Reading a nanobody interface on a bacterial ferredoxin domain

A lone arginine stands out among the glutamates and aspartates of this site on a bacterial 2Fe-2S ferredoxin-type domain-containing protein. It sits in a loop between two short strands, near an acidic helix. All structures here are computed, and each verdict on binding comes from calculation rather than measurement.

The target: MTELDARVDAELETQSQAAEDQSPGAITIHLDGSTASVPPKPGETLLDSARRAGLGPPFSCEAGNCGTCMALLTEGRATMRTNDALTEDEVDEGYVLTCQAVPDTPTVTVTYDE

The starting nanobody: QVQLVESGGGLVQAGGSLRLSCAVSGRTFEIRAMGWFRQAPGKEREFVAGIAGRTSRTYVADSAKGRFTISRDNAKNSVYLQMDSLKPEDTALYYCAATDGVVSPNNFREDDFDYWGQGTQVTVSS

Folding the sequences together gives this model.
Amino acid sequence: MTELDARVDAELETQSQAAEDQSPGAITIHLDGSTASVPPKPGETLLDSARRAGLGPPFSCEAGNCGTCMALLTEGRATMRTNDALTEDEVDEGYVLTCQAVPDTPTVTVTYDE
Amino acid sequence: QVQLVESGGGLVQAGGSLRLSCAVSGRTFEIRAMGWFRQAPGKEREFVAGIAGRTSRTYVADSAKGRFTISRDNAKNSVYLQMDSLKPEDTALYYCAATDGVVSPNNFREDDFDYWGQGTQVTVSS
């Protein structure tokens, strides 16, 4: 539950941790000519970040065995939990299944428009 | 674990050529991309050239296009940087780097790479 408020512990109590190197970063998504950004959440997939940003990203299986949620990574690094749909060539070019891809760097940008 | 060892640096006159090598050992099949970065005194480390894992697609920074070529020899687990038409401004410590995550090959950032070599010095005299 909770709403919370994870924000509260991040905001006010960060005074005791002001020296931490926690960069909030940003997950930026381009879809249908629109661009939106949200702060990263640990463990959240890029598809769920796009949903949280208020976009309507494409999806179907959400299990890594179809290409419907495919997007191109244009900045940053990500790791897919499962990939049964993209070829090695596509992955080497930067394509990810956003339903399976979790950011590995604080700032990541993907586009569905490619 | 992946380990990277660079070699081939040295002193060369402007207009000359050098070939840098990066020997890769460890779990090499997990590598998705490799690249060369360089750092001149007083400057930030910058991308020079990169190669996508198994597909051998190559990417070269604008400052090196037409002069530098990156290649890979999978049988030797090695990546090479052929540097031709060298200029004094190419003088730098050259690092080999690798990552096992998915990255954009058109936007290789220093922070995207997990594994780094020790560097090999290239000095181009005028």

Numbering runs sequentially along each chain rather than following an antibody scheme. The binder's first two loops, CDR1 and CDR2, face the target's helix from Glu88 to Glu93, while CDR3 lies along the stretch around that arginine, Arg77. Each variant changes binder residues in the baseline, the best design so far, which initially is the starting nanobody.

Carrying phenylalanine in place of both Thr55 and Thr99, the binder forms a predicted interaction far weaker than the baseline's. Thr55 in CDR2 rests against the target's Asp89 and Asp92 and hydrogen-bonds to the latter, while Thr99 in CDR3 only grazes the target's Arg77. The variant has no reliable pose, so its contacts are unknown. A bulky ring without a hydroxyl plausibly suits the aspartates poorly, though either change could be responsible.

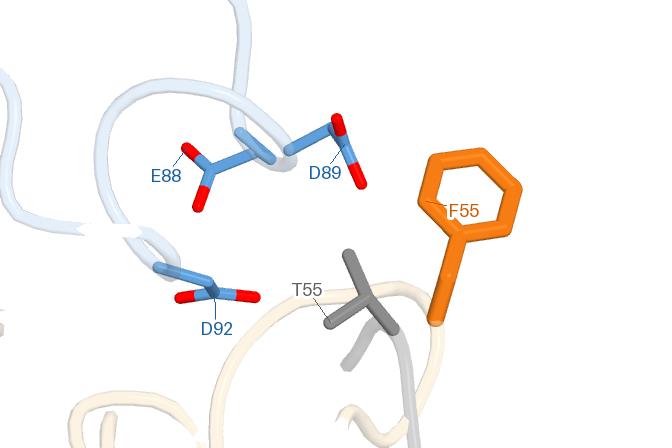
Phenylalanine in place of Thr55, overlaid on the baseline pose near Glu88, Asp89 and Asp92, with the old side chain gray, the new one orange and target residues blue. In every panel, a dashed line is a polar contact in that particular model; a bond that most other predictions lack is treated as absent in the text.

My guess from the model is that glutamate in place of Gly101, with serine in place of Val102, greatly weakens binding. In CDR3, Gly101 skims the target's Arg77 to Thr79. Val102 pairs its backbone with the target's Ala78 and nestles against Val91, Gly94 and Val96. No convincing pose emerges. Serine would cover that hydrophobic patch poorly, and glutamate may crowd the backbone pairing.

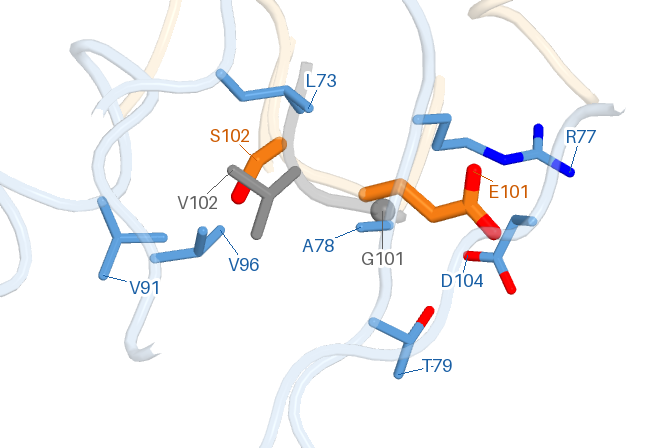
Glutamate and serine in place of Gly101 and Val102, overlaid on the baseline pose near the target's Arg77, Ala78, Val91 and Val96.

With isoleucine in place of Arg57 and histidine in place of Asp112, the binder is predicted to be severely impaired in binding. Position 57 in CDR2 loses its salt bridge to the target's Glu93. In CDR3, His112 keeps a backbone hydrogen bond to the target's Arg77 but stops packing against it. New hydrogen bonds also appear, to the target's Glu75 and Gly76, so the contacts do not readily explain so large a drop.

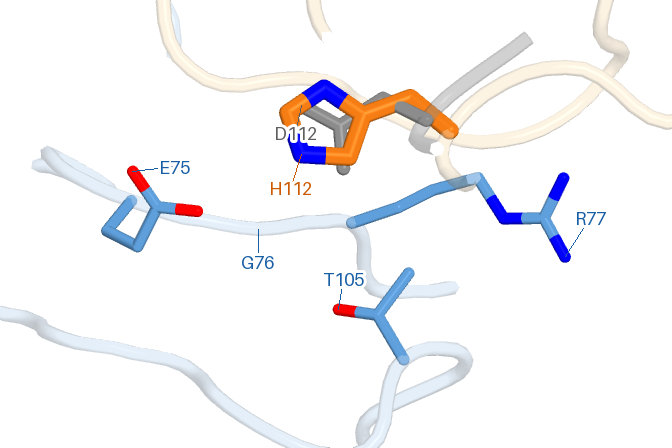
Histidine in place of Asp112, beside the target's Gly76 and Arg77.

The variant with tyrosine in place of Arg32 and leucine in place of Gly101 probably binds far less strongly, according to the model. Arg32 in CDR1 forms salt bridges with the target's Glu88 and Asp92 and leans on Val91. Tyrosine cannot supply that charge, and leucine adds bulk where there was no side chain. Without a dependable pose, both explanations are inferences.

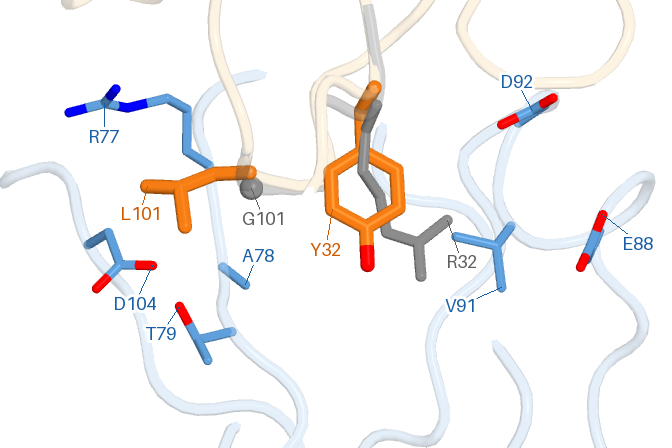
Tyrosine and leucine in place of Arg32 and Gly101, with the target's Arg77, Glu88, Val91 and Asp92.

Histidine in place of Arg32 and asparagine in place of Arg109 give a computed interaction much weaker than the baseline's. Arg109 in CDR3 forms a salt bridge with the target's Glu75 and hydrogen-bonds to its Thr105 and Thr107. The variant's placement is uncertain. Both replacements are shorter and largely uncharged, so they likely give up attraction to two separate acidic patches.

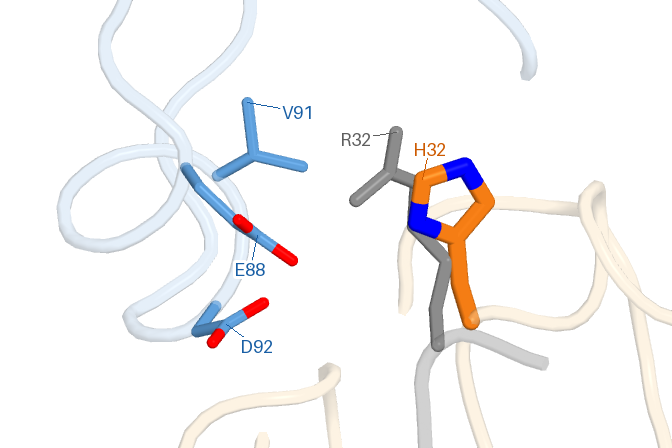
Histidine in place of Arg32, near the target's Glu88, Val91 and Asp92.

I expect histidine in place of Ser104, with aspartate in place of Asn107, to weaken binding sharply. Both CDR3 residues meet the target's Thr74, the serine by packing and the asparagine through a hydrogen bond to its backbone. The model finds no trustworthy pose. Histidine may be too large, while aspartate loses the amide donor and brings negative charge near the target's Glu75.

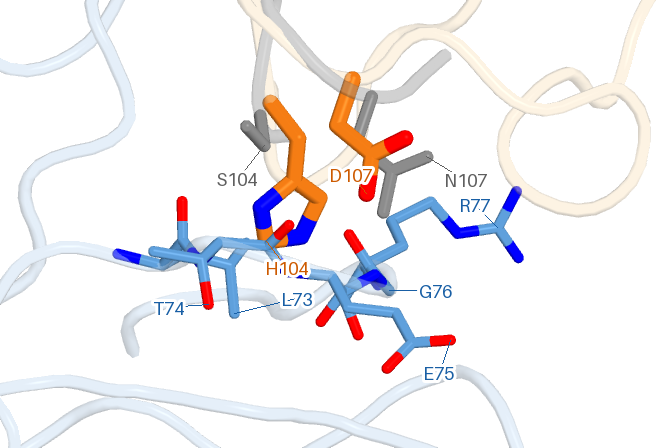
Histidine and aspartate in place of Ser104 and Asn107, overlaid on the baseline pose along the target's Leu73 to Arg77.

Carrying leucine in place of Arg32 and tyrosine in place of Val103, the binder is heavily impaired in predicted binding. Val103 in CDR3 lies against the target's Arg77, where a large ring might not fit, and leucine cannot form the salt bridges of Arg32. With no settled pose, the blame cannot be divided.

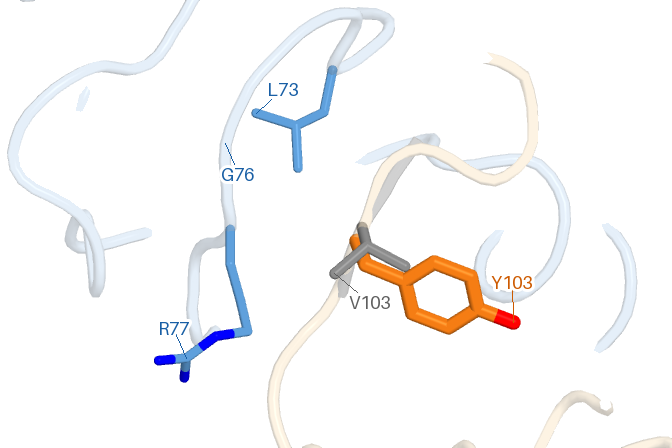
Tyrosine in place of Val103, near the target's Leu73, Gly76 and Arg77.

The variant with aspartate in place of both Gly101 and Ser104 is likely, by calculation, to bind much less strongly. It too lacks a credible pose. The target's Arg77 might seem to invite an acid, but its Glu75 and Asp104 are also nearby, and carboxylates pressed against a surface pay heavily for shedding water.

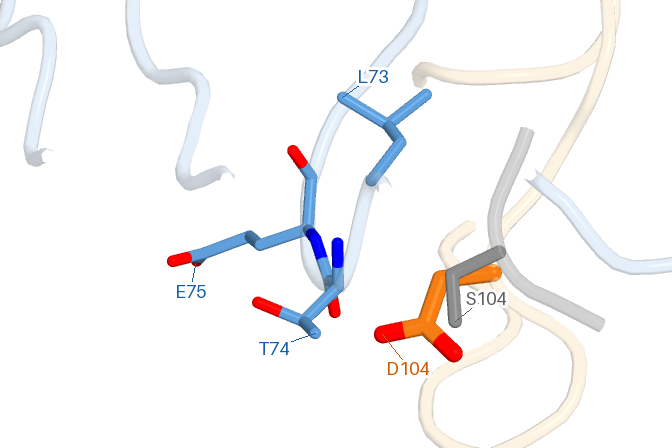
Aspartate in place of Ser104, overlaid on the baseline pose beside the target's Leu73, Thr74 and Glu75.

With alanine in place of Ser104 and isoleucine in place of Phe108, the binder forms a stronger predicted interaction than the baseline does. Ala104 packs against the target's Glu75 as well as Thr74, so a small nonpolar group seems to suit this spot. Position 108 makes no lasting target contact before or after, but could influence the shape of CDR3. Elsewhere, the binder's Val102 reaches the target's Leu73, Tyr59 hydrogen-bonds to the backbone of the target's Asp92, and Arg54 trades a backbone hydrogen bond to Asp92 for packing on Glu88. Neither change can be credited alone, and both enter the baseline.

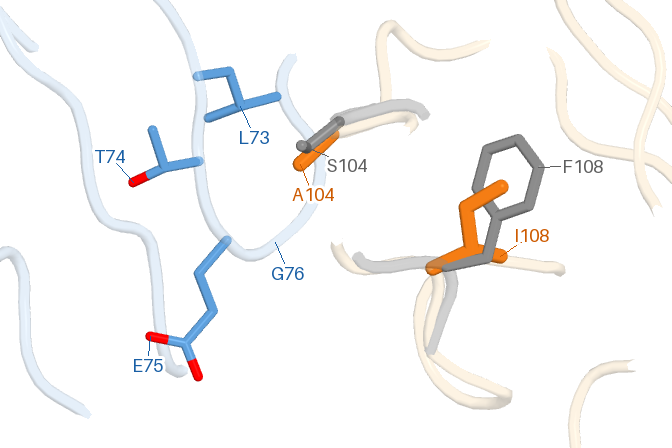
Alanine and isoleucine in place of Ser104 and Phe108, with the target's Leu73 to Gly76.

My reading of the prediction is that serine in place of Ala52, with threonine in place of Ala104, weakens binding greatly. Ala52 in CDR2 touches the target's Asp92, and Ala104 sits against its Thr74 and Glu75. No reliable pose remains. Both positions may be too snug for even a little extra size and polarity.

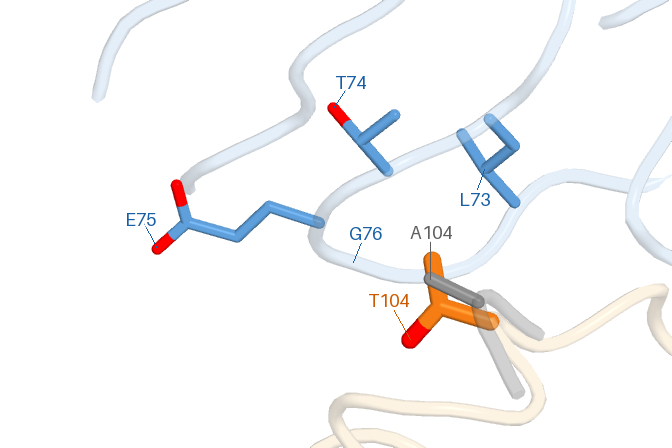
Threonine in place of Ala104, beside the target's Leu73 to Gly76.

Given tyrosine in place of Arg32 and histidine in place of Pro105, the binder is badly impaired in modelled binding. Pro105 in CDR3 rests on the target's Glu93. The variant cannot be positioned with confidence, but it lacks the charge of Arg32 and puts a larger ring against the end of the target's helix, either of which could hurt.

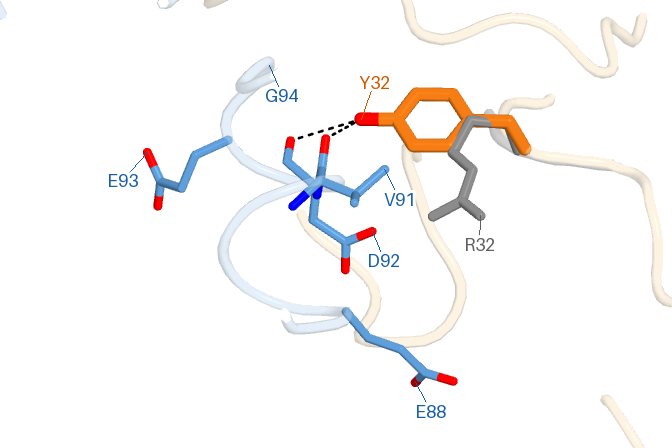
Tyrosine in place of Arg32, near the target's Glu88, Val91 and Asp92.

The variant with serine in place of Thr55 and lysine in place of Pro105 is predicted to bind far less strongly, and its pose is unresolved. Serine keeps the hydroxyl but drops a methyl group that may help Thr55 fit against the target's Glu88, Asp89 and Asp92. Lysine looks like a natural partner for the target's Glu93, yet could be too long for this position.

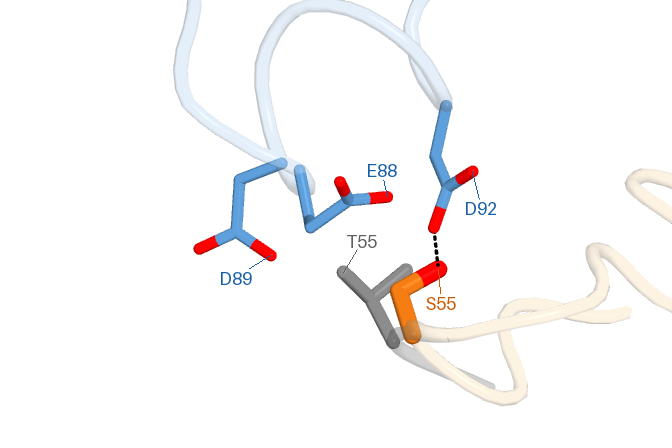
Serine in place of Thr55, beside the target's Glu88, Asp89 and Asp92.

Carrying methionine in place of Tyr59 and serine in place of Asp112, the binder forms a computed interaction that roughly matches the baseline's. Met59 in CDR2 loses the hydrogen bond to the target's Asp92. Ser112 packs less but keeps its backbone bond to the target's Arg77, which needs no particular side chain. The binder's Thr99 and Asp111 gain contacts with Arg77, and Arg54 regains its bond to Asp92, perhaps offsetting the losses. The baseline stays as it is.

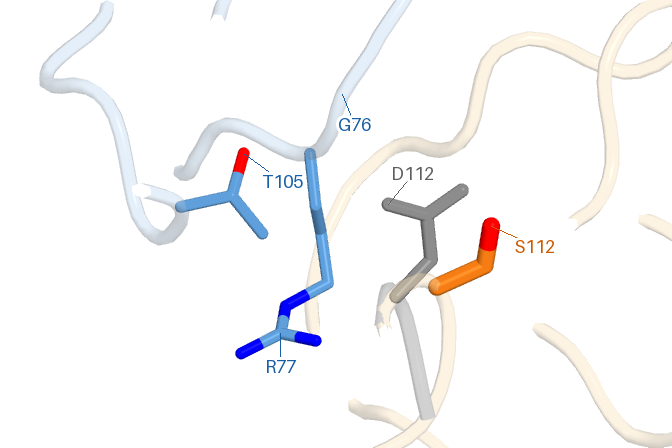
Serine in place of Asp112, near the target's Gly76 and Arg77.

I expect from the model that tyrosine in place of Arg32, with phenylalanine in place of Tyr59, weakens binding. Here a pose survives. Tyr32 still leans on the target's Val91 but has neither salt bridge, and Phe59, lacking a hydroxyl, merely brushes the target's Asp92. Since the hydrogen bond from position 59 was dispensable in the preceding variant, the lost charge is the likelier cause.

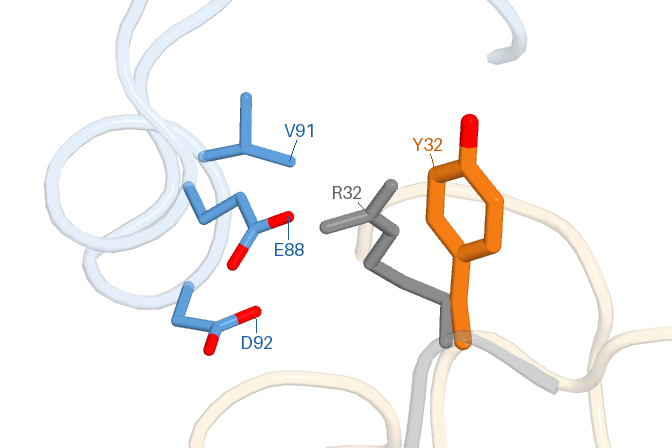
Tyrosine in place of Arg32, facing the target's Glu88, Val91 and Asp92.

With glycine in place of Arg32 and proline in place of Gly101, the binder is greatly impaired in predicted binding, and no clear pose is found. Glycine removes the side chain that reaches the target's helix. Proline restricts the backbone and may distort the neighboring pairing of the binder's Val102 with the target's Ala78.

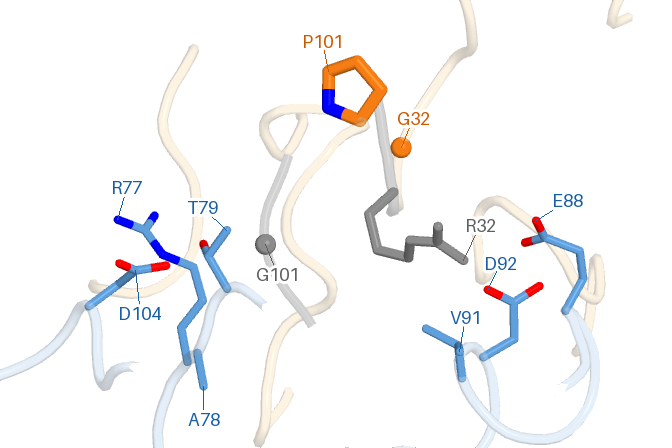
Glycine and proline in place of Arg32 and Gly101, overlaid on the baseline pose near the target's Arg77, Ala78, Glu88 and Asp92.

The variant with valine in place of Met34 and lysine in place of Arg54 probably binds more strongly, by the model's estimate. Position 34 in CDR1 has no persistent target contact in either form, and Lys54 in CDR2 only grazes the target's Glu88, where arginine made a salt bridge. The binder's Arg57 and Pro105 gain packing on the target's Asp92 and Gly94, respectively, while Thr55 loses a backbone hydrogen bond and Val103 leaves the target's Arg77. These contacts do not clearly explain the gain, which may reflect a subtle reseating of the loops. Both changes join the baseline.

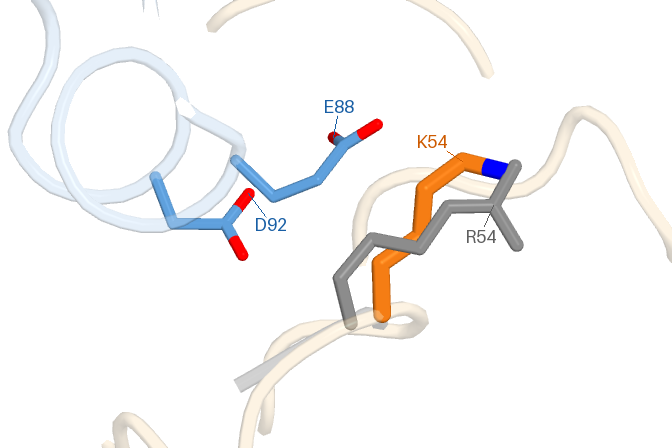
Lysine in place of Arg54, near the target's Glu88 and Asp92.

Alanine in place of Gly101 and threonine in place of Pro105 yield a modelled interaction far weaker than the baseline's. Ala101 now presses on the target's Arg77, while Thr105 loses proline's packing on the target's Glu93 and Gly94. Some contacts form elsewhere, but the binder's Asn107 loses its bond to the target's Thr74, and Arg109 packs less on Glu75. Even a methyl group at 101, or branching at 105, may shift CDR3.

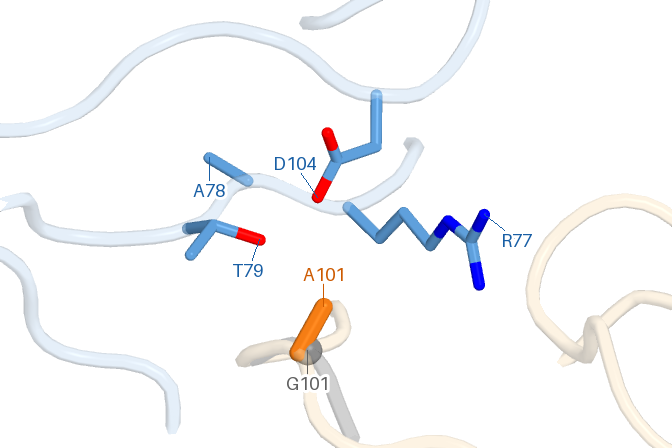
Alanine in place of Gly101, beside the target's Arg77, Ala78 and Thr79.

My guess, on the computed evidence, is that threonine in place of Arg57, with serine in place of Pro105, leaves binding about unchanged. Thr57 gives up the salt bridge to the target's Glu93, but Ser105 packs on that residue and hydrogen-bonds to its backbone. One contact may compensate for the other, and evidently neither arginine nor proline is indispensable here. The baseline is retained.

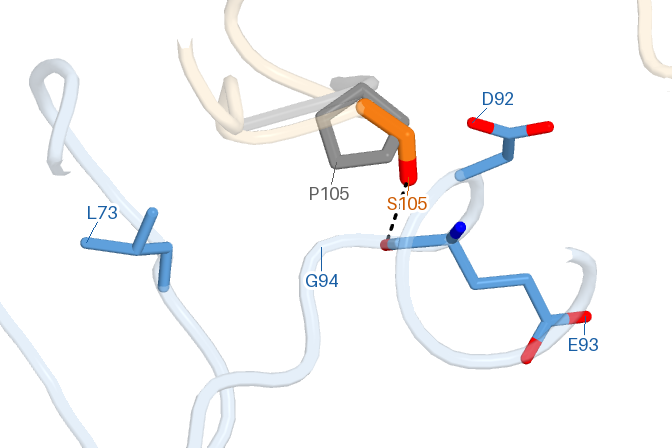
Serine in place of Pro105, near the target's Asp92, Glu93 and Gly94.

Carrying aspartate in place of Val102 and lysine in place of Asp114, the binder is severely impaired in expected binding and has no dependable pose. Aspartate would bury a charge against the target's Leu73, Val91 and Val96. Lysine would turn the salt bridge between CDR3's Asp114 and the target's Arg77 into a repulsion. Either could suffice.

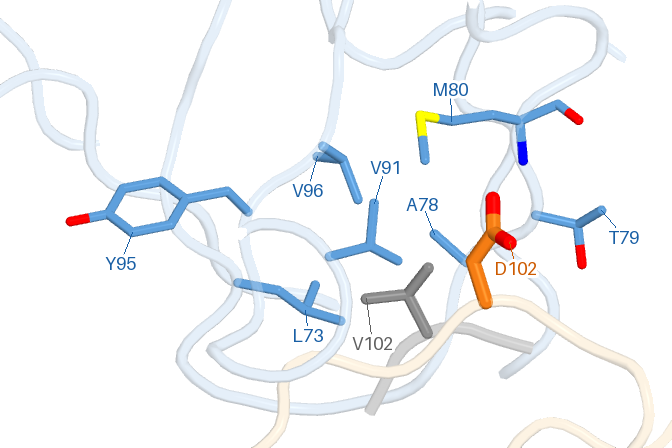
Aspartate in place of Val102, overlaid on the baseline pose near the target's Leu73, Ala78, Val91 and Val96.

The best design overall carries Val34, Lys54, Ala104 and Ile108. It is predicted to bind far better than the starting nanobody, with a confidently modelled interface.

Its sequence: QVQLVESGGGLVQAGGSLRLSCAVSGRTFEIRAVGWFRQAPGKEREFVAGIAGKTSRTYVADSAKGRFTISRDNAKNSVYLQMDSLKPEDTALYYCAATDGVVAPNNIREDDFDYWGQGTQVTVSS

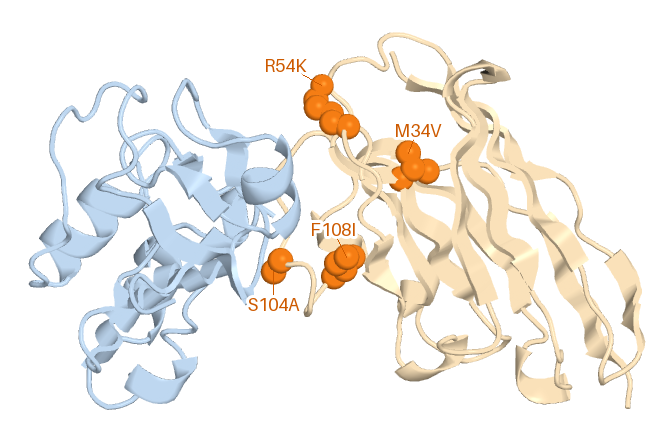
The whole final complex, with the target pale blue, the binder pale orange and side chains that differ from the start as orange spheres.

Because the changes came in pairs, what this target wants is an inference from recurring patterns. The predictions favor a hydrophobic valine at binder position 102, covering the target's Leu73, Val91 and Val96 while pairing with the backbone of Ala78. Around it they favor matched charges: Arg32 for the target's Glu88 and Asp92, Arg109 for its Glu75, and Asp114 for its Arg77. Thr55 and Asn107 supply hydrogen bonds to the target's Asp92 and Thr74.

The close-fitting binder positions appear to need compact residues: glycine at 101, alanine at 52 and 104, and proline or serine at 105. Positions 54, 57, 59 and 112 tolerate some substitutions, so not every salt bridge or hydrogen bond needs preserving. The predictions argue against removing the charge at 32, putting polar groups at 102, and adding bulk or acids at 101 and 104, where CDR3 lies against the target.